Side-chain swaps in a nanobody against a VapC family toxin

The target is a type II toxin-antitoxin system VapC family toxin from Opitutae: MIAFDTNHLLRHVLDDDTKQCAHVHSLIESAESADEQIHLLDLVLMETCWVLQSGMDFDREGWCHVLDNLLQDPVFSFDDSGRLWKALDRYRKGKADFDDYLILGHSESIGAKLETFDKKLKKEL

The starting binder is this nanobody, numbered sequentially along its chain: QVQLQESGGGLVQAGDSLRLSCTTSGSTYRVKNSGWFRQAPGEEREFGASINLVGITKYADSVKGRFTISRDNAKNTVYLQMNSLKAEDTAVYYCAAARYWSGNSASGYRYWGQGTQVTVSS

Predicted complex (target, then binder):
Amino acid sequence: MIAFDTNHLLRHVLDDDTKQCAHVHSLIESAESADEQIHLLDLVLMETCWVLQSGMDFDREGWCHVLDNLLQDPVFSFDDSGRLWKALDRYRKGKADFDDYLILGHSESIGAKLETFDKKLKKEL
Amino acid sequence: QVQLQESGGGLVQAGDSLRLSCTTSGSTYRVKNSGWFRQAPGEEREFGASINLVGITKYADSVKGRFTISRDNAKNTVYLQMNSLKAEDTAVYYCAAARYWSGNSASGYRYWGQGTQVTVSS
């Protein structure tokens, strides 16, 4: 099992027809052929979201679509897919940034009450 | 398995508009890029438009400004809005899909619909 860094995930998602895209596609094809998975860390998902939204004027619905597609693809594995689906649902319905919902979900998983100064997130707690 | 089904073709007059639809079923997560190609009688299949997973679109010069590709993610449907139609737009229009970006080349698209006829009379 291999893991993608943010640049590998961006090549897959953007698929901008570069030499690096060909390499990334070959890794995905090899994993599928071997019935193996490629891991996407929460940190990589957070950074990918930020790059798309800050660098490419990507809106909330755009990120929801991308993450939904990734979560459905059996070639990918995740730290906790259930937590990601919940974070995605909260992000669709709420006003805070995506990383806030990842932080909230992780805090919940360890039984911690999240302290935050973010008024948008506090309304959802 | 990915299946594509086009609809919306027909006979129209020059200057009219027409919207084609392409519904995807099966393993829809395999579709990272969608496109429309067309083939006039006696011609090779020609790229029209494409849209990728993040919503970036590309158009052939011959249709740019007149055709718009879009999608409805909830319906797994890709649309081609064709405005200001001309007789030279007469062709069979094919929906195509790929797991990876294929640019303007038909050879990179793995999945194809059956095609829908568009006829523009002068």

All structures here are computer models, and all binding effects are predicted from them rather than measured.

Does putting glutamate in place of the binder's Tyr29 and isoleucine in place of Leu53 enhance binding? Prediction: No, it reduces binding. Tyr29, in CDR1, rests against the target's Gln72, Asp73 and Pro74, and Leu53, in CDR2, against its His65 and Asn69. The variant has no reliable pose. Glutamate may be repelled by Asp73, but either swap could be responsible.

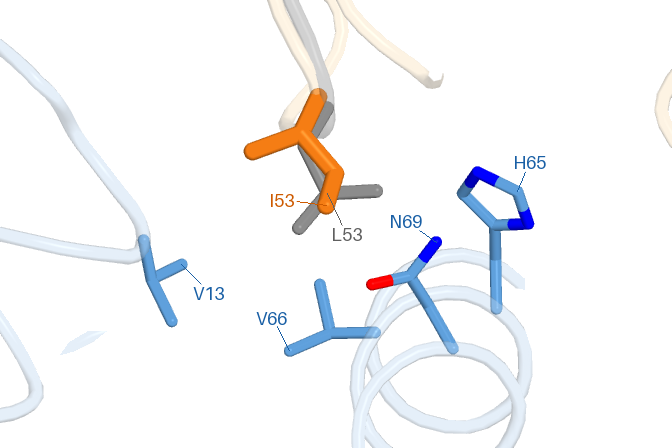
Isoleucine in place of Leu53, overlaid on the earlier pose near Val13, His65, Val66 and Asn69, with the old side chain gray, the new one orange and target residues blue. Throughout, dashed lines are the polar contacts of just the one model drawn; the text follows the consensus of the predictions, so the two can differ.

With methionine in place of Arg99 in CDR3, does the binder retain less affinity than the current lead, still the starting design? Prediction: Yes, it retains less. Arg99 forms salt bridges with the target's Glu32 and Asp73. Methionine is long but uncharged, which may explain why the model cannot place this variant confidently.

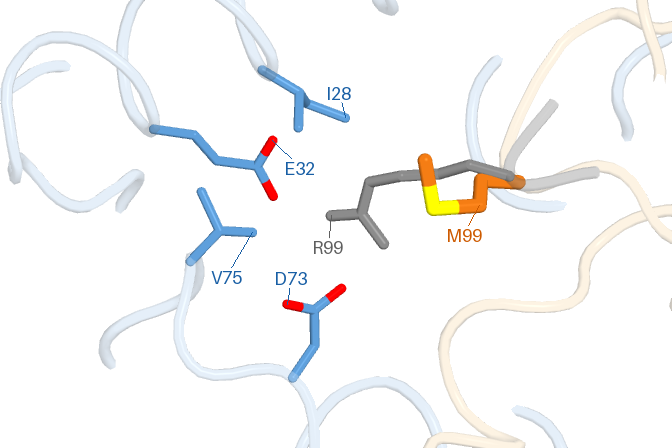
Methionine in place of Arg99, with the target's Ile28, Glu32, Asp73 and Val75.

Would histidine in place of Asn33 in CDR1 disrupt binding? Prediction: No, it greatly enhances binding, and this becomes the current lead. Histidine keeps asparagine's hydrogen bond to the target's Asp15 and also lays its ring against that residue, a likely source of the gain.

The neighbors adjust too. The binder's Lys32 gives up the target's Asn69 and Asp73 and hydrogen-bonds to its His12. Tyr29 gains a backbone hydrogen bond to the target's Asn69, and Leu53 reaches the target's Val13.

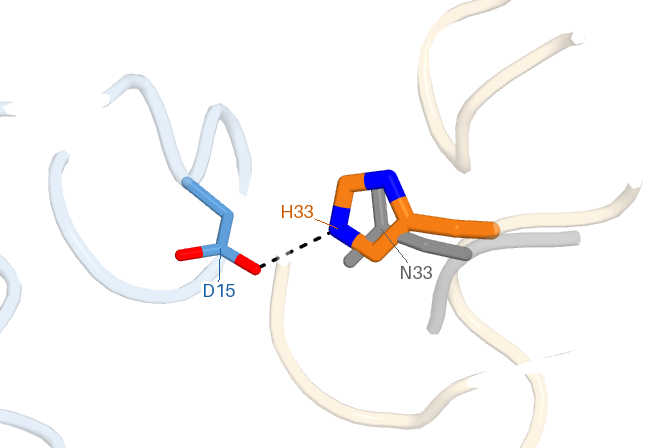
Histidine in place of Asn33, with the target's Asp15.

Does leucine in place of Arg30 in CDR1 weaken the interaction? Prediction: No, the interaction tightens, and the swap joins His33 in the current lead. Arg30 forms a salt bridge with the target's Glu32, whereas leucine makes no lasting contact. The contacts do not explain the gain, though the result suggests this bridge is dispensable.

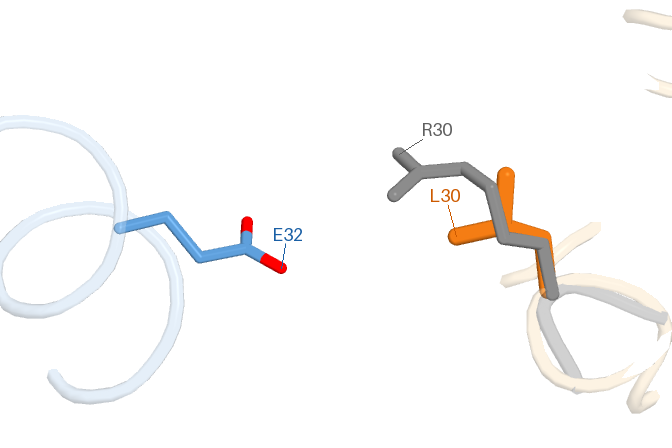
Leucine in place of Arg30, with the target's Glu32.

Does phenylalanine in place of Leu53, together with tryptophan in place of Tyr100 in CDR3, enhance binding? Prediction: No, binding is about the same, and the current lead stays. Phenylalanine keeps leucine's contacts with the target's Val13 and Asn69 and adds His65 and Val66. Tryptophan extends beyond tyrosine's partner, the target's His25, to His12, Ile28 and Glu29, hydrogen-bonding to the last. Meanwhile, the binder's Lys32 loses some of its hold on His12, which may offset the broader contact.

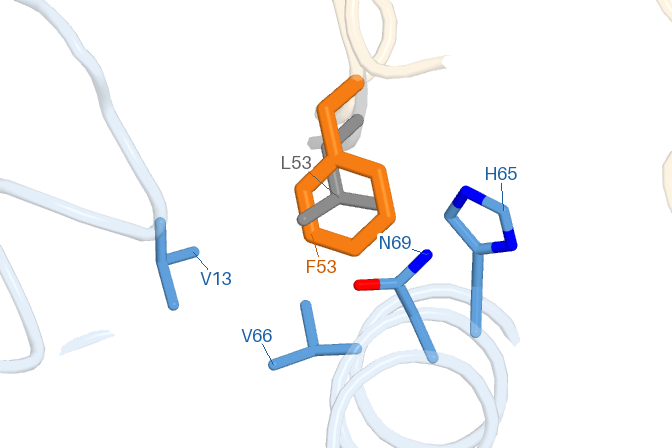
Phenylalanine in place of Leu53, with the target's Val13, His65, Val66 and Asn69.

With isoleucine in place of Arg99, does the binder retain less affinity than the current lead? Prediction: Yes, it retains far less. Isoleucine cannot form salt bridges with the target's Glu32 and Asp73, and no dependable pose emerges. Both greasy replacements fare poorly here, suggesting that this acidic patch needs a positive partner.

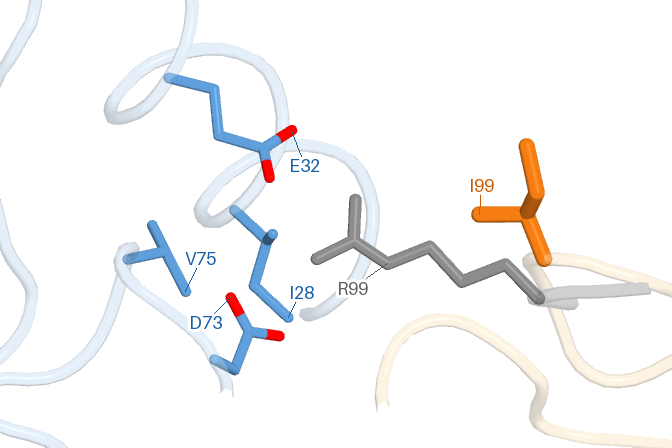
Isoleucine in place of Arg99, overlaid on the earlier pose near the target's Ile28, Glu32, Asp73 and Val75.

Would phenylalanine in place of Ile56 in CDR2, plus leucine in place of Tyr100, disrupt binding? Prediction: Yes, binding is reduced. Phenylalanine keeps isoleucine's contact with the target's Met56 and adds Leu14, while leucine touches the target's Ile28 and Glu29 as well as His25. However, the binder's His33 loses its hydrogen bond to Asp15, and Lys32 trades its hydrogen bonds to His12 for the target's Asn69 and Asp73. Those shifts may outweigh the extra packing, though neither swap can be singled out.

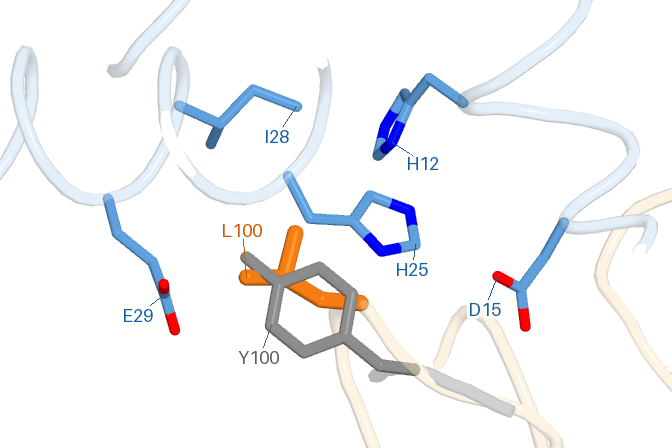
Leucine in place of Tyr100, with the target's His12, Asp15, His25, Ile28 and Glu29.

Does arginine in place of Leu53 weaken the interaction? Prediction: Yes, it weakens it sharply. Leucine nestles against the target's Val13 and Asn69, while the arginine variant cannot be placed with confidence. A long, charged side chain probably fits poorly in this partly nonpolar site.

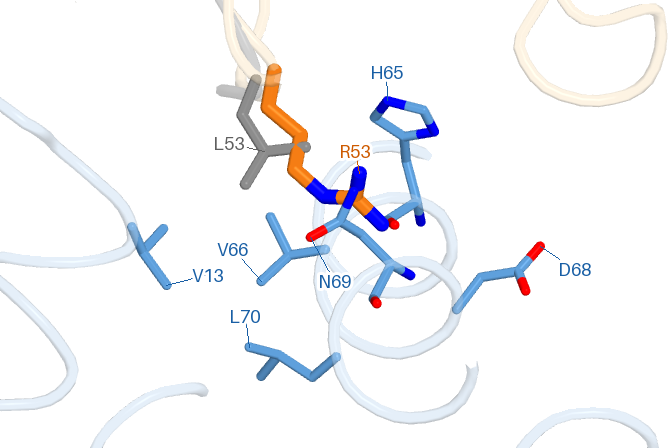
Arginine in place of Leu53, overlaid on the earlier pose near the target's Val13, His65, Val66, Asp68, Asn69 and Leu70.

Does alanine in place of Val54 in CDR2 enhance binding? Prediction: No, it reduces binding. Valine sits against the target's Leu14 and Phe58, and alanine reaches only Phe58. The smaller side chain probably leaves this hydrophobic patch underfilled, even though the binder's Leu53 picks up a contact with the target's His65.

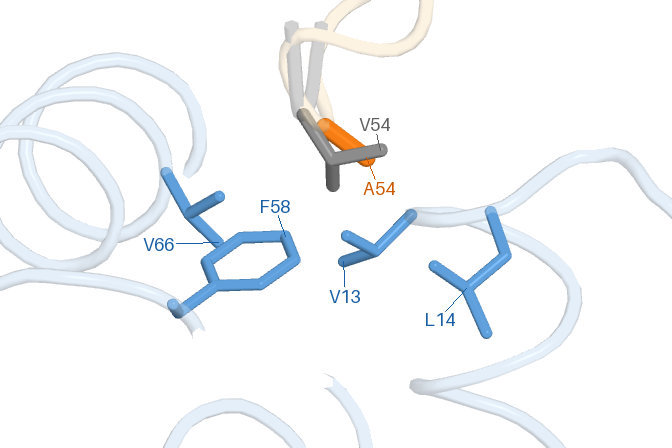
Alanine in place of Val54, with the target's Val13, Leu14, Phe58 and Val66.

With glycine in place of Leu53, does the binder retain less affinity than the current lead? Prediction: Yes, it retains much less. Leucine's packing against the target's Val13 and Asn69 disappears, and glycine only grazes His65. The binder's Tyr29 also loses its backbone hydrogen bond to Asn69. Removing the side chain likely leaves a gap and loosens the loop.

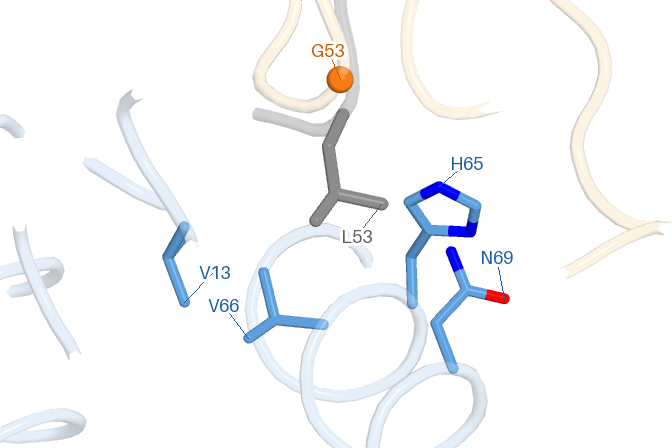
Glycine in place of Leu53, with the target's Val13, His65, Val66 and Asn69.

Would phenylalanine in place of Tyr29 disrupt binding? Prediction: No, binding looks undisturbed, and the current lead keeps its tyrosine. Both rings lie against the target's Gln72, Asp73 and Pro74, and the backbone hydrogen bond to its Asn69 survives. The ring seems to do the work, with little help from the hydroxyl.

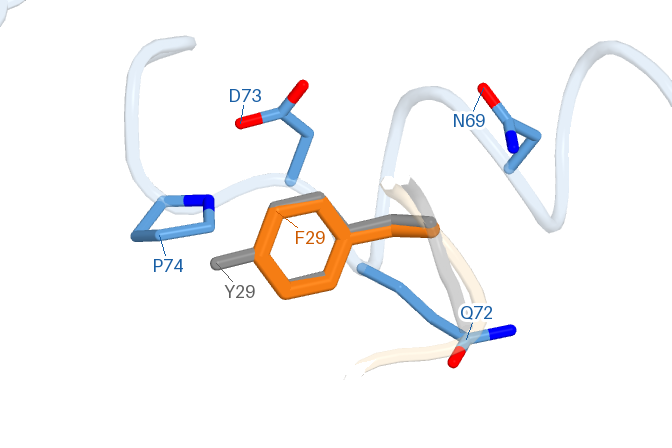
Phenylalanine in place of Tyr29, with the target's Asn69, Gln72, Asp73 and Pro74.

Does tyrosine in place of Leu53 weaken the interaction? Prediction: Yes, by a wide margin. Tyrosine adds the target's His65 and Val66 to leucine's partners, Val13 and Asn69. But the binder's Tyr29 loses its backbone hydrogen bond to Asn69, and Lys32 loses part of its grip on the target's His12. Phenylalanine was tolerated here, albeit alongside another swap, so the hydroxyl may be harder to accommodate than the ring.

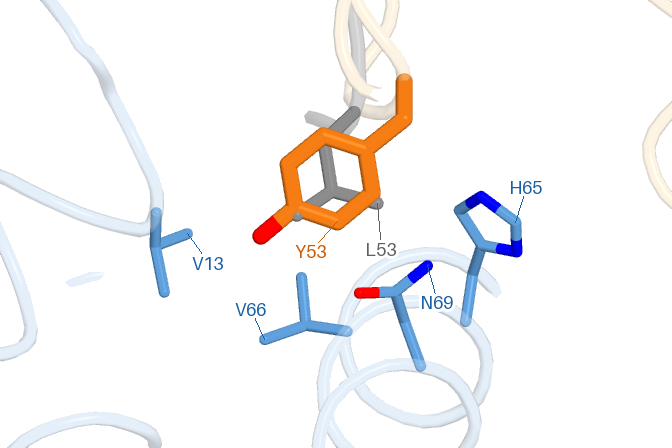
Tyrosine in place of Leu53, with the target's Val13, His65, Val66 and Asn69.

Does lysine in place of Tyr29 enhance binding? Prediction: No, it greatly reduces binding. The ring that covers the target's Gln72, Asp73 and Pro74 is gone, and the model finds no convincing pose. Even beside an aspartate, a flexible, positive side chain appears to be a poor substitute for a flat aromatic face.

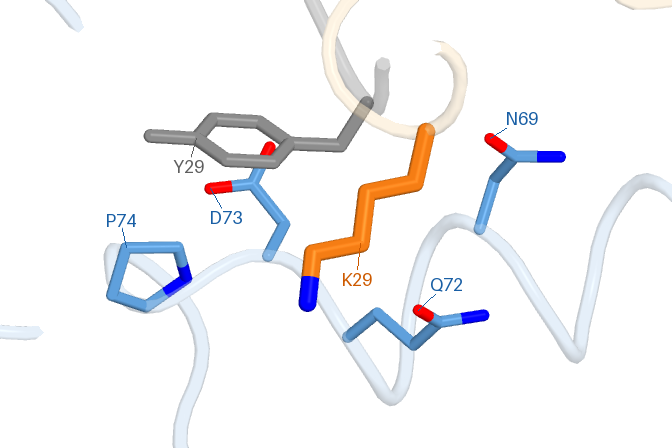
Lysine in place of Tyr29, with the target's Asn69, Gln72, Asp73 and Pro74.

With arginine in place of Thr28 in CDR1 and tyrosine in place of Trp101 in CDR3, does the binder retain less affinity than the current lead? Prediction: No, it holds more, and both swaps are carried forward. Threonine hydrogen-bonds to the target's Gln72, whereas arginine only brushes Gln72 and Asn69. Tyrosine preserves tryptophan's backbone hydrogen bond to the target's Asp15 and its packing against Asp17. These contacts do not account for the gain, and neither swap can be credited alone.

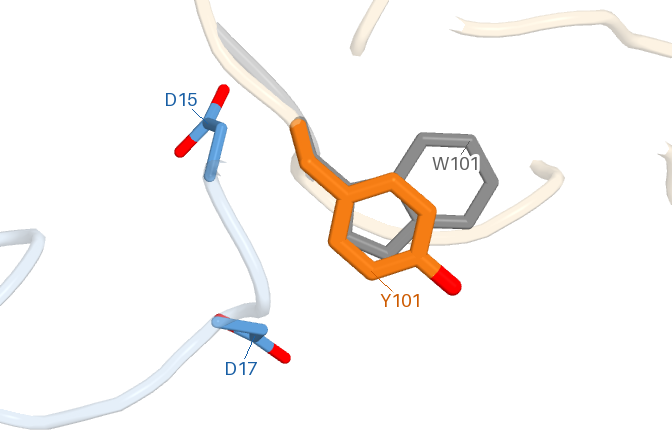
Tyrosine in place of Trp101, with the target's Asp15 and Asp17.

Would arginine in place of Tyr29, with histidine in place of Tyr100, disrupt binding? Prediction: Yes, severely. In the current lead, Tyr29 covers the target's Gln72, Asp73 and Pro74, and Tyr100 leans on its His25. The variant has no trustworthy pose. This fits a need for a ring at position 29, although the histidine may contribute.

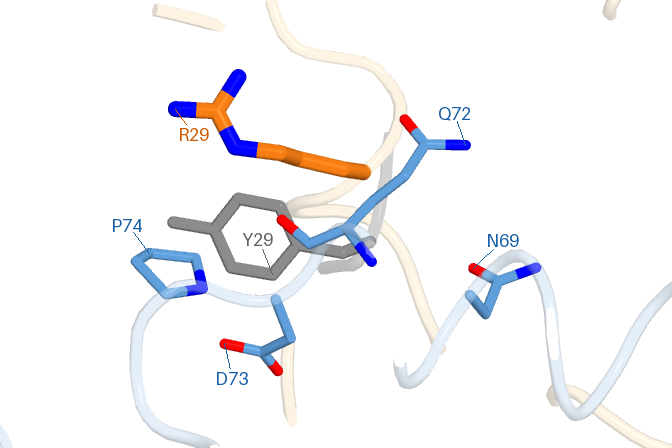
Arginine in place of Tyr29, with the target's Asn69, Gln72, Asp73 and Pro74.

Does valine in place of Ile56, with isoleucine in place of Tyr100, weaken the interaction? Prediction: Yes, it weakens it greatly. The original residues touch the target's Met56 and His25, respectively, and the variant cannot be positioned reliably. Both replacements are smaller and may fall short of those partners, but their effects cannot be separated.

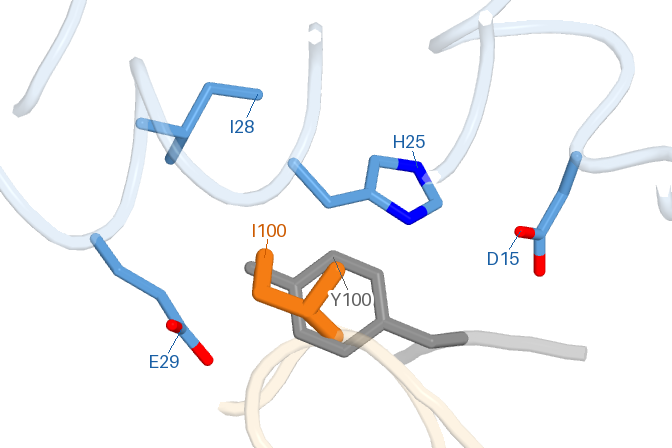
Isoleucine in place of Tyr100, overlaid for reference with the target's Asp15, His25, Ile28 and Glu29.

The best design overall carries Arg28, Leu30, His33 and Tyr101. It has a confidently modelled interface and is predicted to bind far better than the starting nanobody.

Its sequence is: QVQLQESGGGLVQAGDSLRLSCTTSGSRYLVKHSGWFRQAPGEEREFGASINLVGITKYADSVKGRFTISRDNAKNTVYLQMNSLKAEDTAVYYCAAARYYSGNSASGYRYWGQGTQVTVSS

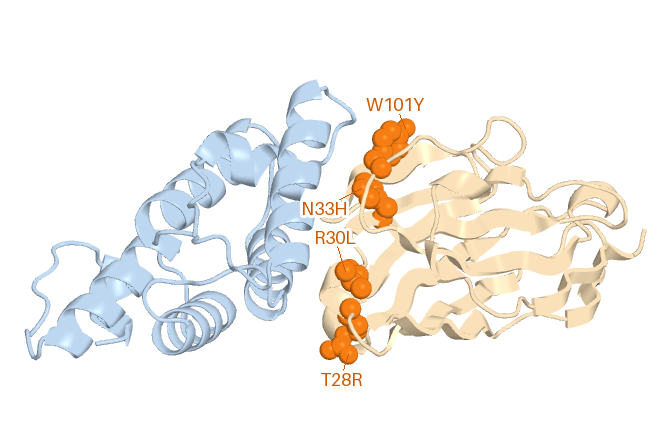
The final complex, with the target pale blue, the binder pale orange and the side chains that differ from the start as orange spheres.

Against this target, the predictions favor histidine at binder position 33, hydrogen-bonding to and packing against the target's Asp15, and arginine at 99, pairing with its Glu32 and Asp73. They favor tyrosine or phenylalanine at 29, over the target's Gln72 to Pro74, with leucine at 53 and valine at 54 covering its Val13, Leu14 and Phe58. Leucine is preferred to arginine at 30, and Arg28 and Tyr101 are supported as a pair.

Evidence for keeping the binder's Ile56 and an aromatic residue at 100 is less direct, since they change only in paired swaps. The binder's Lys32 and framework Asn73 contact the target's His12 and His65, respectively, but are untested.

The predictions argue against charged residues at 29, greasy ones at 99, alanine at 54, and glycine, arginine or tyrosine at 53. They also caution against adding bulk that gains contacts at the cost of existing hydrogen bonds to the target's His12, Asp15 and Asn69.